Designing a minibinder against a DUF448 domain protein

An arginine on a short helix stands amid the site, flanked by other arginines, small alanines and a loop. Its side chain offers a binder both a charged tip and a hydrocarbon stem. The target is a DUF448 domain-containing protein from Actinomycetota, possibly one domain of it.

Target sequence: MTEPVRTCVGCGRKAPQSELARFAAPDGTLVADRKRRLSGRGAYTCRSAACFERARARRAFARTLRRAVAVPAGLNALLDEG

Starting binder, 94 residues: GNEDDLEIDVEEVEKRVDKFIKRIRKELSKVKSEDDLRKFRKILENRSLEMFDMFDKLFNKAEKMGDIELLKALEKEFDKFLAFSFKVMKKINQ

That arginine is the target's R63. The binder's second and third helices face it, along with target R58, R59, A62 and the loop from R66 to A70. Every structure and outcome here is a computer prediction, untested by experiment. Each round mutates the binder, starting from the running best.

1. The first round pairs L49F with E63M on helix 2. Binder L49 grazes target R66, and binder E63 forms a salt bridge with target R63. For binding to the target, the pair is predicted to be harmful. No reliable pose emerges; methionine cannot keep the salt bridge, but the bulkier F49 may share the blame.

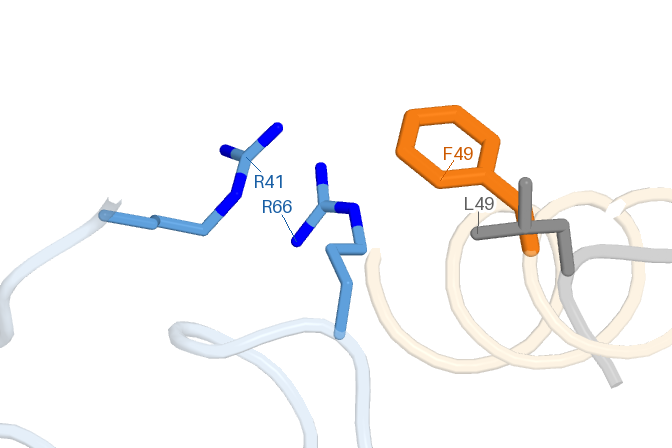
L49F near target R41 and R66, with the old side chain gray, the new one orange and target residues blue. The close-ups each come from a single predicted structure, whose polar contacts are dashed; a bond that most other predictions lack is treated as absent in the text.

2. F52T and F86Y alter two binder phenylalanines, the first resting on target R66 and R67, the second on target A70. As far as predicted binding goes, they are highly detrimental. The binder's placement becomes uncertain. Both mutations bring a hydroxyl to a nonpolar contact, which may be the cost.

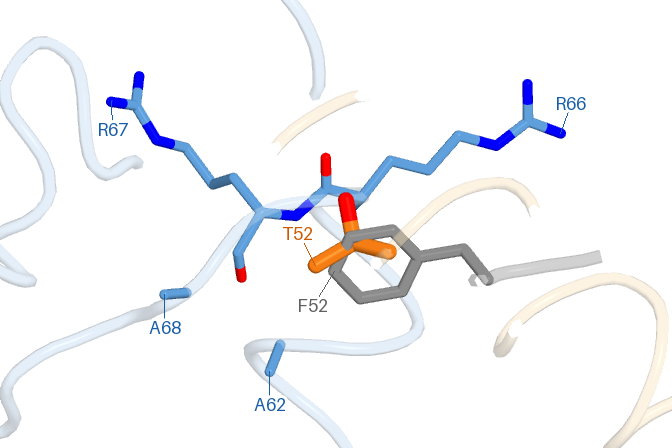
F52T beside target A62, R66, R67 and A68.

3. F59I replaces a binder ring lying against target R63. Against the target, the F59I form is expected to perform better than the running best, and it is carried forward. Isoleucine still packs on R63, which loses its bridge to binder E63 but gains a salt bridge from D56 and a hydrogen bond from N60. Binder F52 also reaches target A62. The smaller side chain probably lets the arginine settle among polar partners.

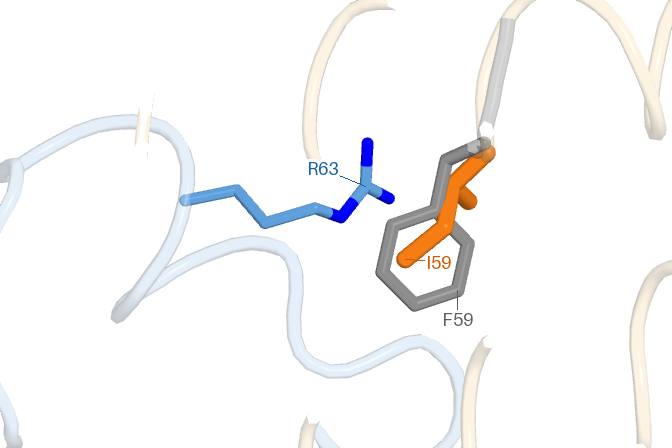
F59I against target R63.

4. D56Q neutralizes a binder aspartate paired with target R63, while F78E replaces a helix 3 ring covering target R59, A62 and R63. The modelled effect on binding is very harmful, and no dependable pose remains. Even among arginines, a new acid apparently cannot repay the combined loss of a ring and a salt bridge.

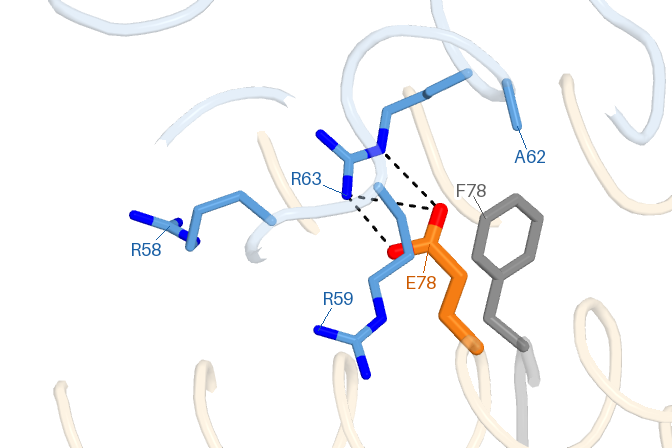
F78E among target R58, R59, A62 and R63.

5. F86L and M89Q change helix 3, where binder F86 touches target A68 and A70 and M89 has no lasting contact. For predicted binding the pair is beneficial, and both are kept. L86 packs on target V69 and A70, Q89 brushes G28, R67 and A68, and binder F78 slips off target A62. Leucine may fit the loop better, though its share cannot be separated from the glutamine's.

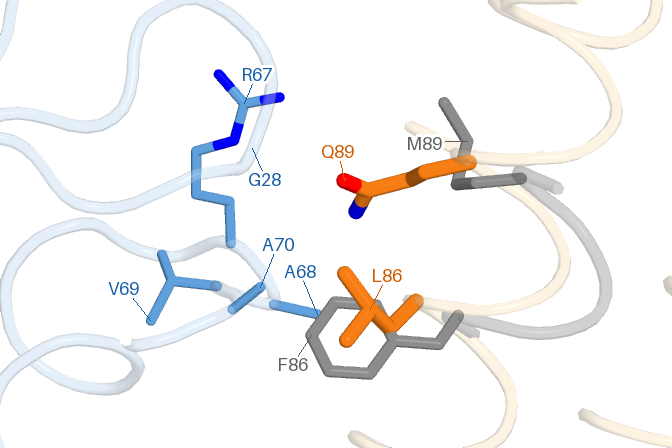
F86L and M89Q near target G28 and R67 to A70.

6. D79Y replaces the binder aspartate bridged to target R59. The D79Y form is computed to perform on a par with the running best, which stays unchanged. Tyrosine packs on the same arginine, so ring contact seems to make up for the lost charge pair.

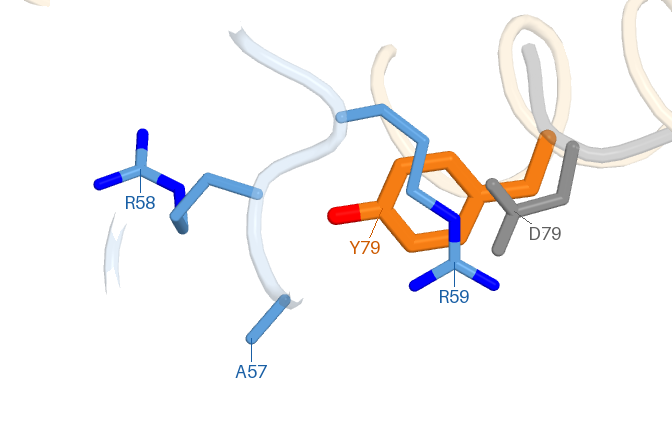
D79Y beside target A57, R58 and R59.

7. F52R and E63P come together. Binder F52 covers target A62, R66 and R67, and binder E63 here bridges target R58 and R63. For binding, the pair is predicted to be very harmful. The complex has no trustworthy pose, plausibly because the new arginine faces like charges and proline disturbs helix 2.

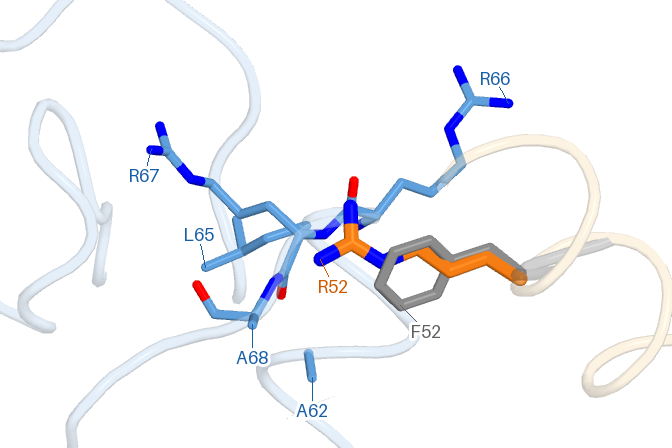
F52R, laid onto the earlier design's pose, near target A62 and L65 to A68.

8. I59F restores the original ring and N60I replaces its neighbor; the old binder residues respectively pack on and hydrogen-bond to target R63. As far as modelled binding goes, this is detrimental. F59 still touches the arginine, but I60 makes no stable contact. The result agrees with round 3, and the missing hydrogen bond may add to the loss.

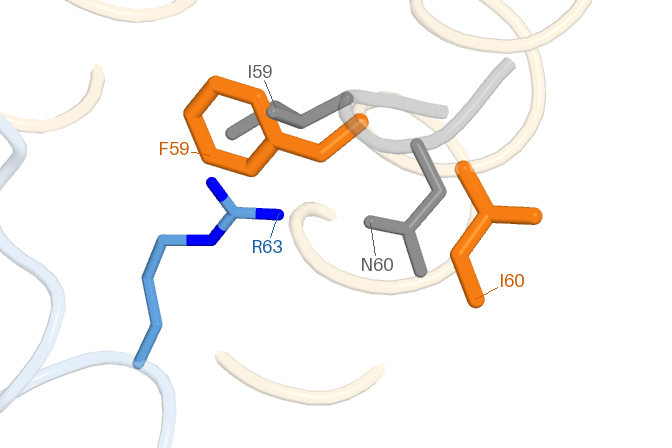
I59F and N60I beside target R63.

9. I59T alone changes the binder isoleucine lying on target R63. This form is predicted to perform far worse than the running best. Threonine loses the contact, and binder N60 loses its hydrogen bond to R63. Threonine branches as isoleucine does, so nonpolar reach is probably what it lacks.

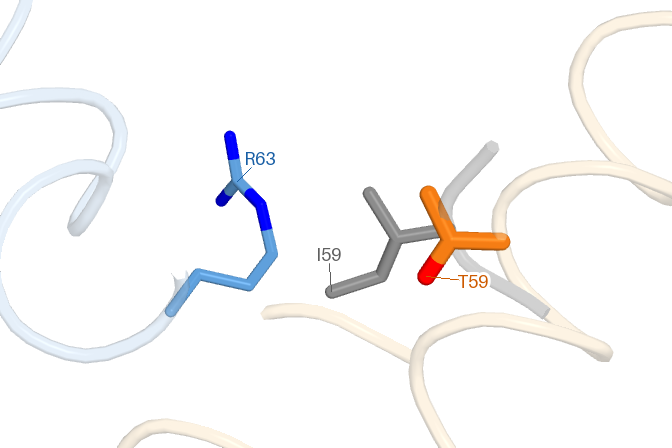
I59T beside target R63.

10. F52Q and I59S put polar groups where the binder packs on target A62, R66 and R67 and on R63, respectively. The computed effect on binding is severely harmful. No pose is convincing. Serine likely falls short as threonine does, leaving glutamine's part unknown.

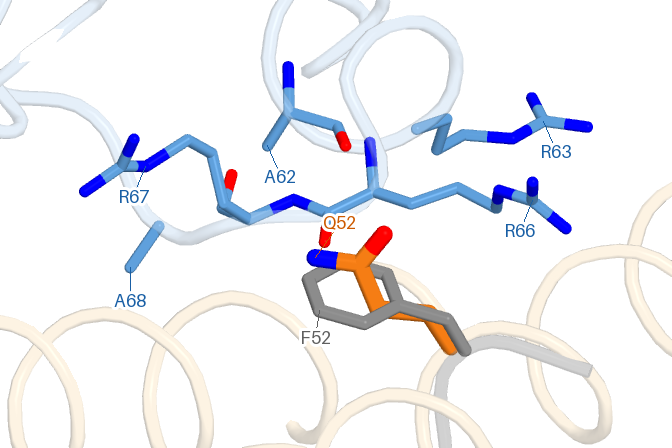
F52Q, laid onto the earlier design's pose, near target A62, R63 and R66 to A68.

11. F52M changes the binder ring over target A62, R66 and R67, and D56P removes a salt bridge to target R63. For predicted binding, the combination is highly detrimental, leaving the pose unresolved. Methionine stays nonpolar, so suspicion leans toward proline, which lacks both the charge and a backbone hydrogen that the helix needs.

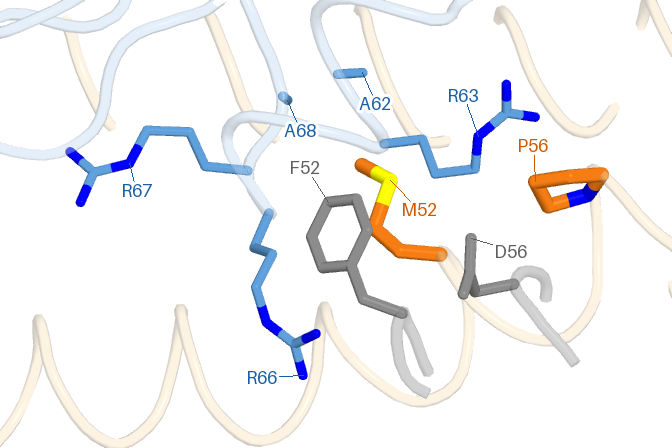
F52M and D56P near target A62, R63 and R66 to A68.

12. F52L trims the same binder ring, and E63D shortens the acid bridging target R58 and R63. This form is expected to bind worse than the running best. L52 keeps the ring's partners and binder D56 adds packing on target R63, but D63 holds no lasting contact. The aspartate's shorter reach is the likelier cause.

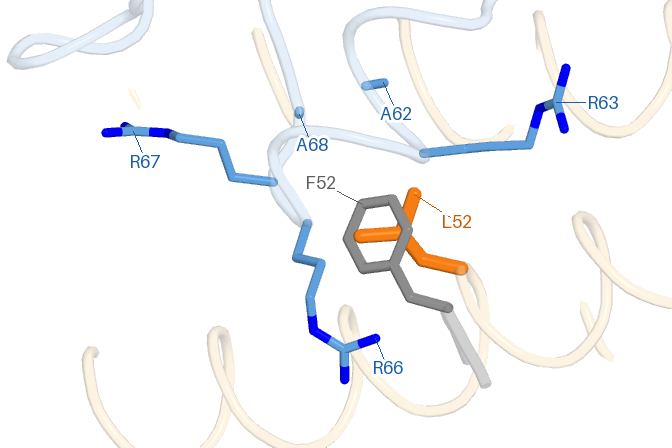
F52L near target A62, R63 and R66 to A68.

13. K22A alters a helix 1 lysine with no regular target contact, while E75F replaces a binder glutamate bridged to target R59. For binding, the pair is predicted to be beneficial, and both are retained. F75 packs on target R58 and R59, and binder F78 regains target A62. Binder A22 stays off the interface, so the ring is the likelier contributor, as aromatic faces associate well with arginine.

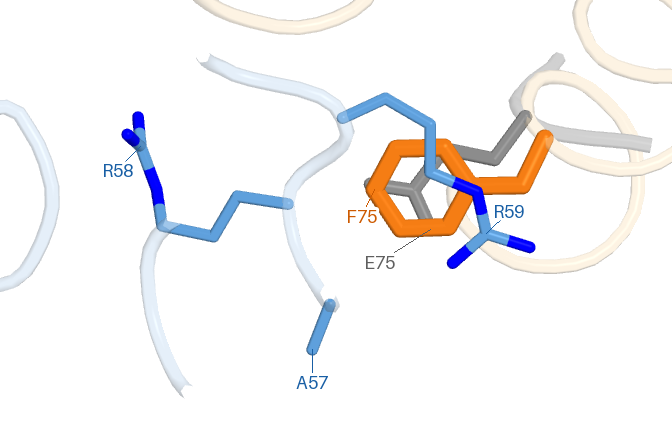
E75F beside target A57, R58 and R59.

14. F52L returns with F75Y. The old binder rings cover target A62, R66 and R67, and target R58 and R59, respectively. As far as computed binding goes, the pair is beneficial and joins the running best. Both new residues keep those partners, and binder L86 picks up packing on target A70. These similar contacts hardly explain the gain, but leucine's acceptance strengthens the case against E63D in round 12.

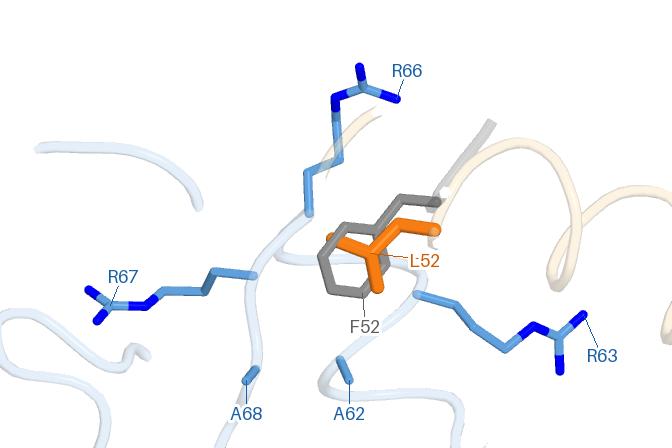
F52L facing target A62, R63 and R66 to A68.

15. D56Y and I59L change the binder's salt bridge and packing contact with target R63. This form is predicted to perform far worse than the running best. Y56 rests on R63, but binder L59, N60 and F78 all lose hold of it. Binder L82 gains target R59, while D53 loses its bridge to target R66. The arrangement around R63 seems to depend on charge, exact shape or both.

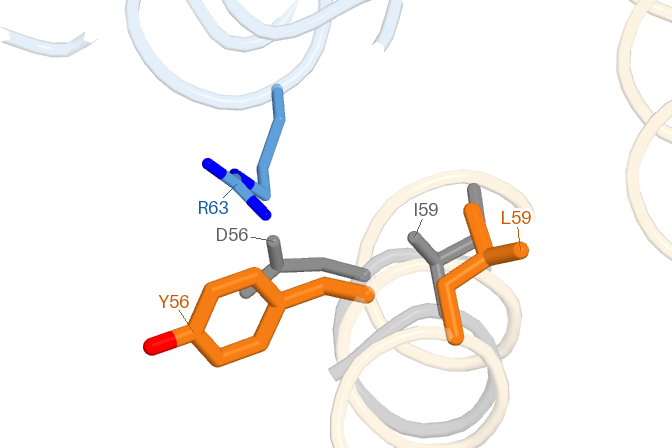
D56Y and I59L around target R63.

16. D56F replaces the same bridging aspartate, and L86F enlarges the binder leucine on target A68, V69 and A70. The modelled effect on binding is very harmful. F56 packs on target R59 and R63, and F86 shifts to G28 and A70. Binder L82 gains target R59 and Q89 hydrogen-bonds to the A68 backbone. However, binder I59 and N60 release target R63 and D53 releases R66, echoing round 15 and suggesting that a ring at 56 unsettles helix 2's contacts.

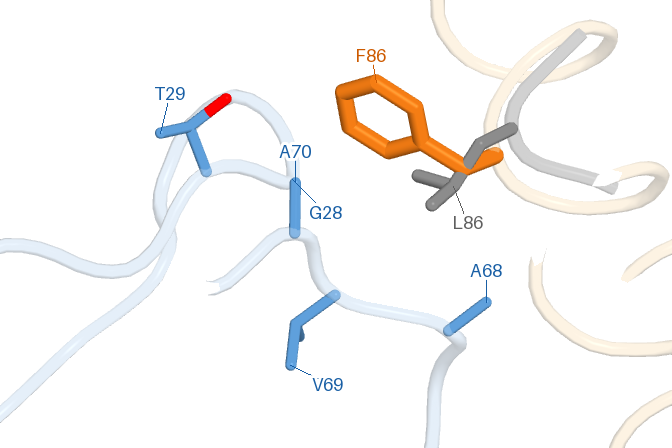
L86F near target G28, T29, A68, V69 and A70.

17. E63D shortens the binder acid now bridged to target R58, and L86F again replaces the leucine on target A68 to A70. For predicted binding, the pair is strongly detrimental. D63 keeps the bridge, while F86 again exchanges target A68 and V69 for G28. That points to a poorly fitting ring, though neither mutation is tested alone.

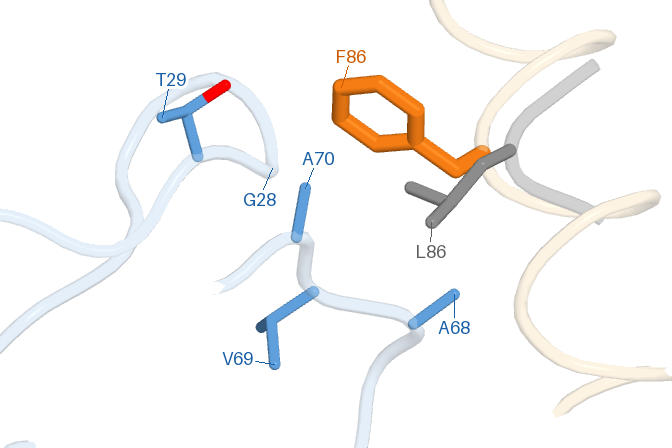
L86F against target G28, T29 and A68 to A70.

18. I59W and Y75W enlarge the binder residues on target R63 and on R58 and R59, respectively. This form is expected to bind far worse than the running best. No credible pose is found. Crowding at binder position 59 is plausible, since even phenylalanine trails isoleucine there, but W75 may contribute.

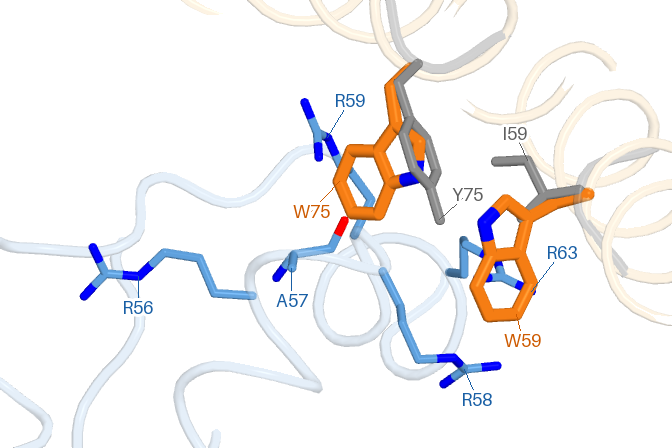
Y75W and I59W, laid onto the earlier design's pose, near target R56 to R59 and R63.

The overall best is the round 14 design, carrying K22A, F52L, F59I, E75Y, F86L and M89Q. It is predicted to bind far better than the start, with a confidently modelled interface.

Final binder: GNEDDLEIDVEEVEKRVDKFIARIRKELSKVKSEDDLRKFRKILENRSLEMLDMFDKLINKAEKMGDIELLKALYKEFDKFLAFSLKVQKKINQ

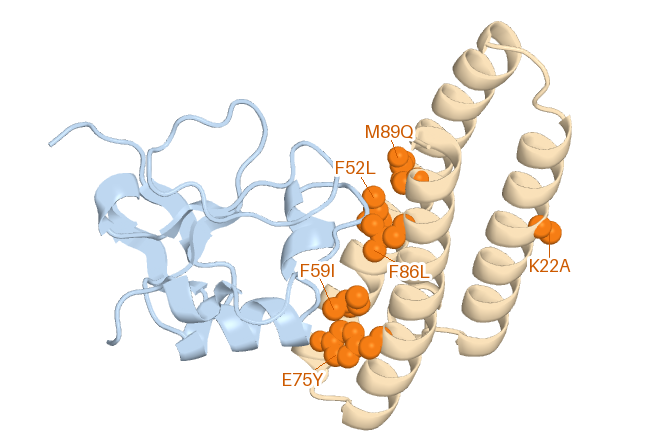
The final complex, with the target pale blue, the binder pale orange and side chains that differ from the start as orange spheres.

The predictions favor a binder that meets both the stems and the tips of this target's arginines. Around target R63, they favor isoleucine at binder position 59 and phenylalanine at 78 for packing, with D56 and N60 as polar partners. Target R58 and R59 suit an aromatic residue at 75, with binder E63 and D79 supplying salt bridges, although tyrosine does about as well at 79. Toward target A62 and the loop, the preferred surface is binder leucines at 49, 52, 82 and 86, with D53 pairing with target R66.

At binder position 59, the predictions disfavor threonine and phenylalanine. Less certainly, because the evidence comes from paired mutations, they advise against other replacements of I59, polar residues at 52 or 78, rings at 56 or 86, a shortened acid at 63, and proline within helix 2.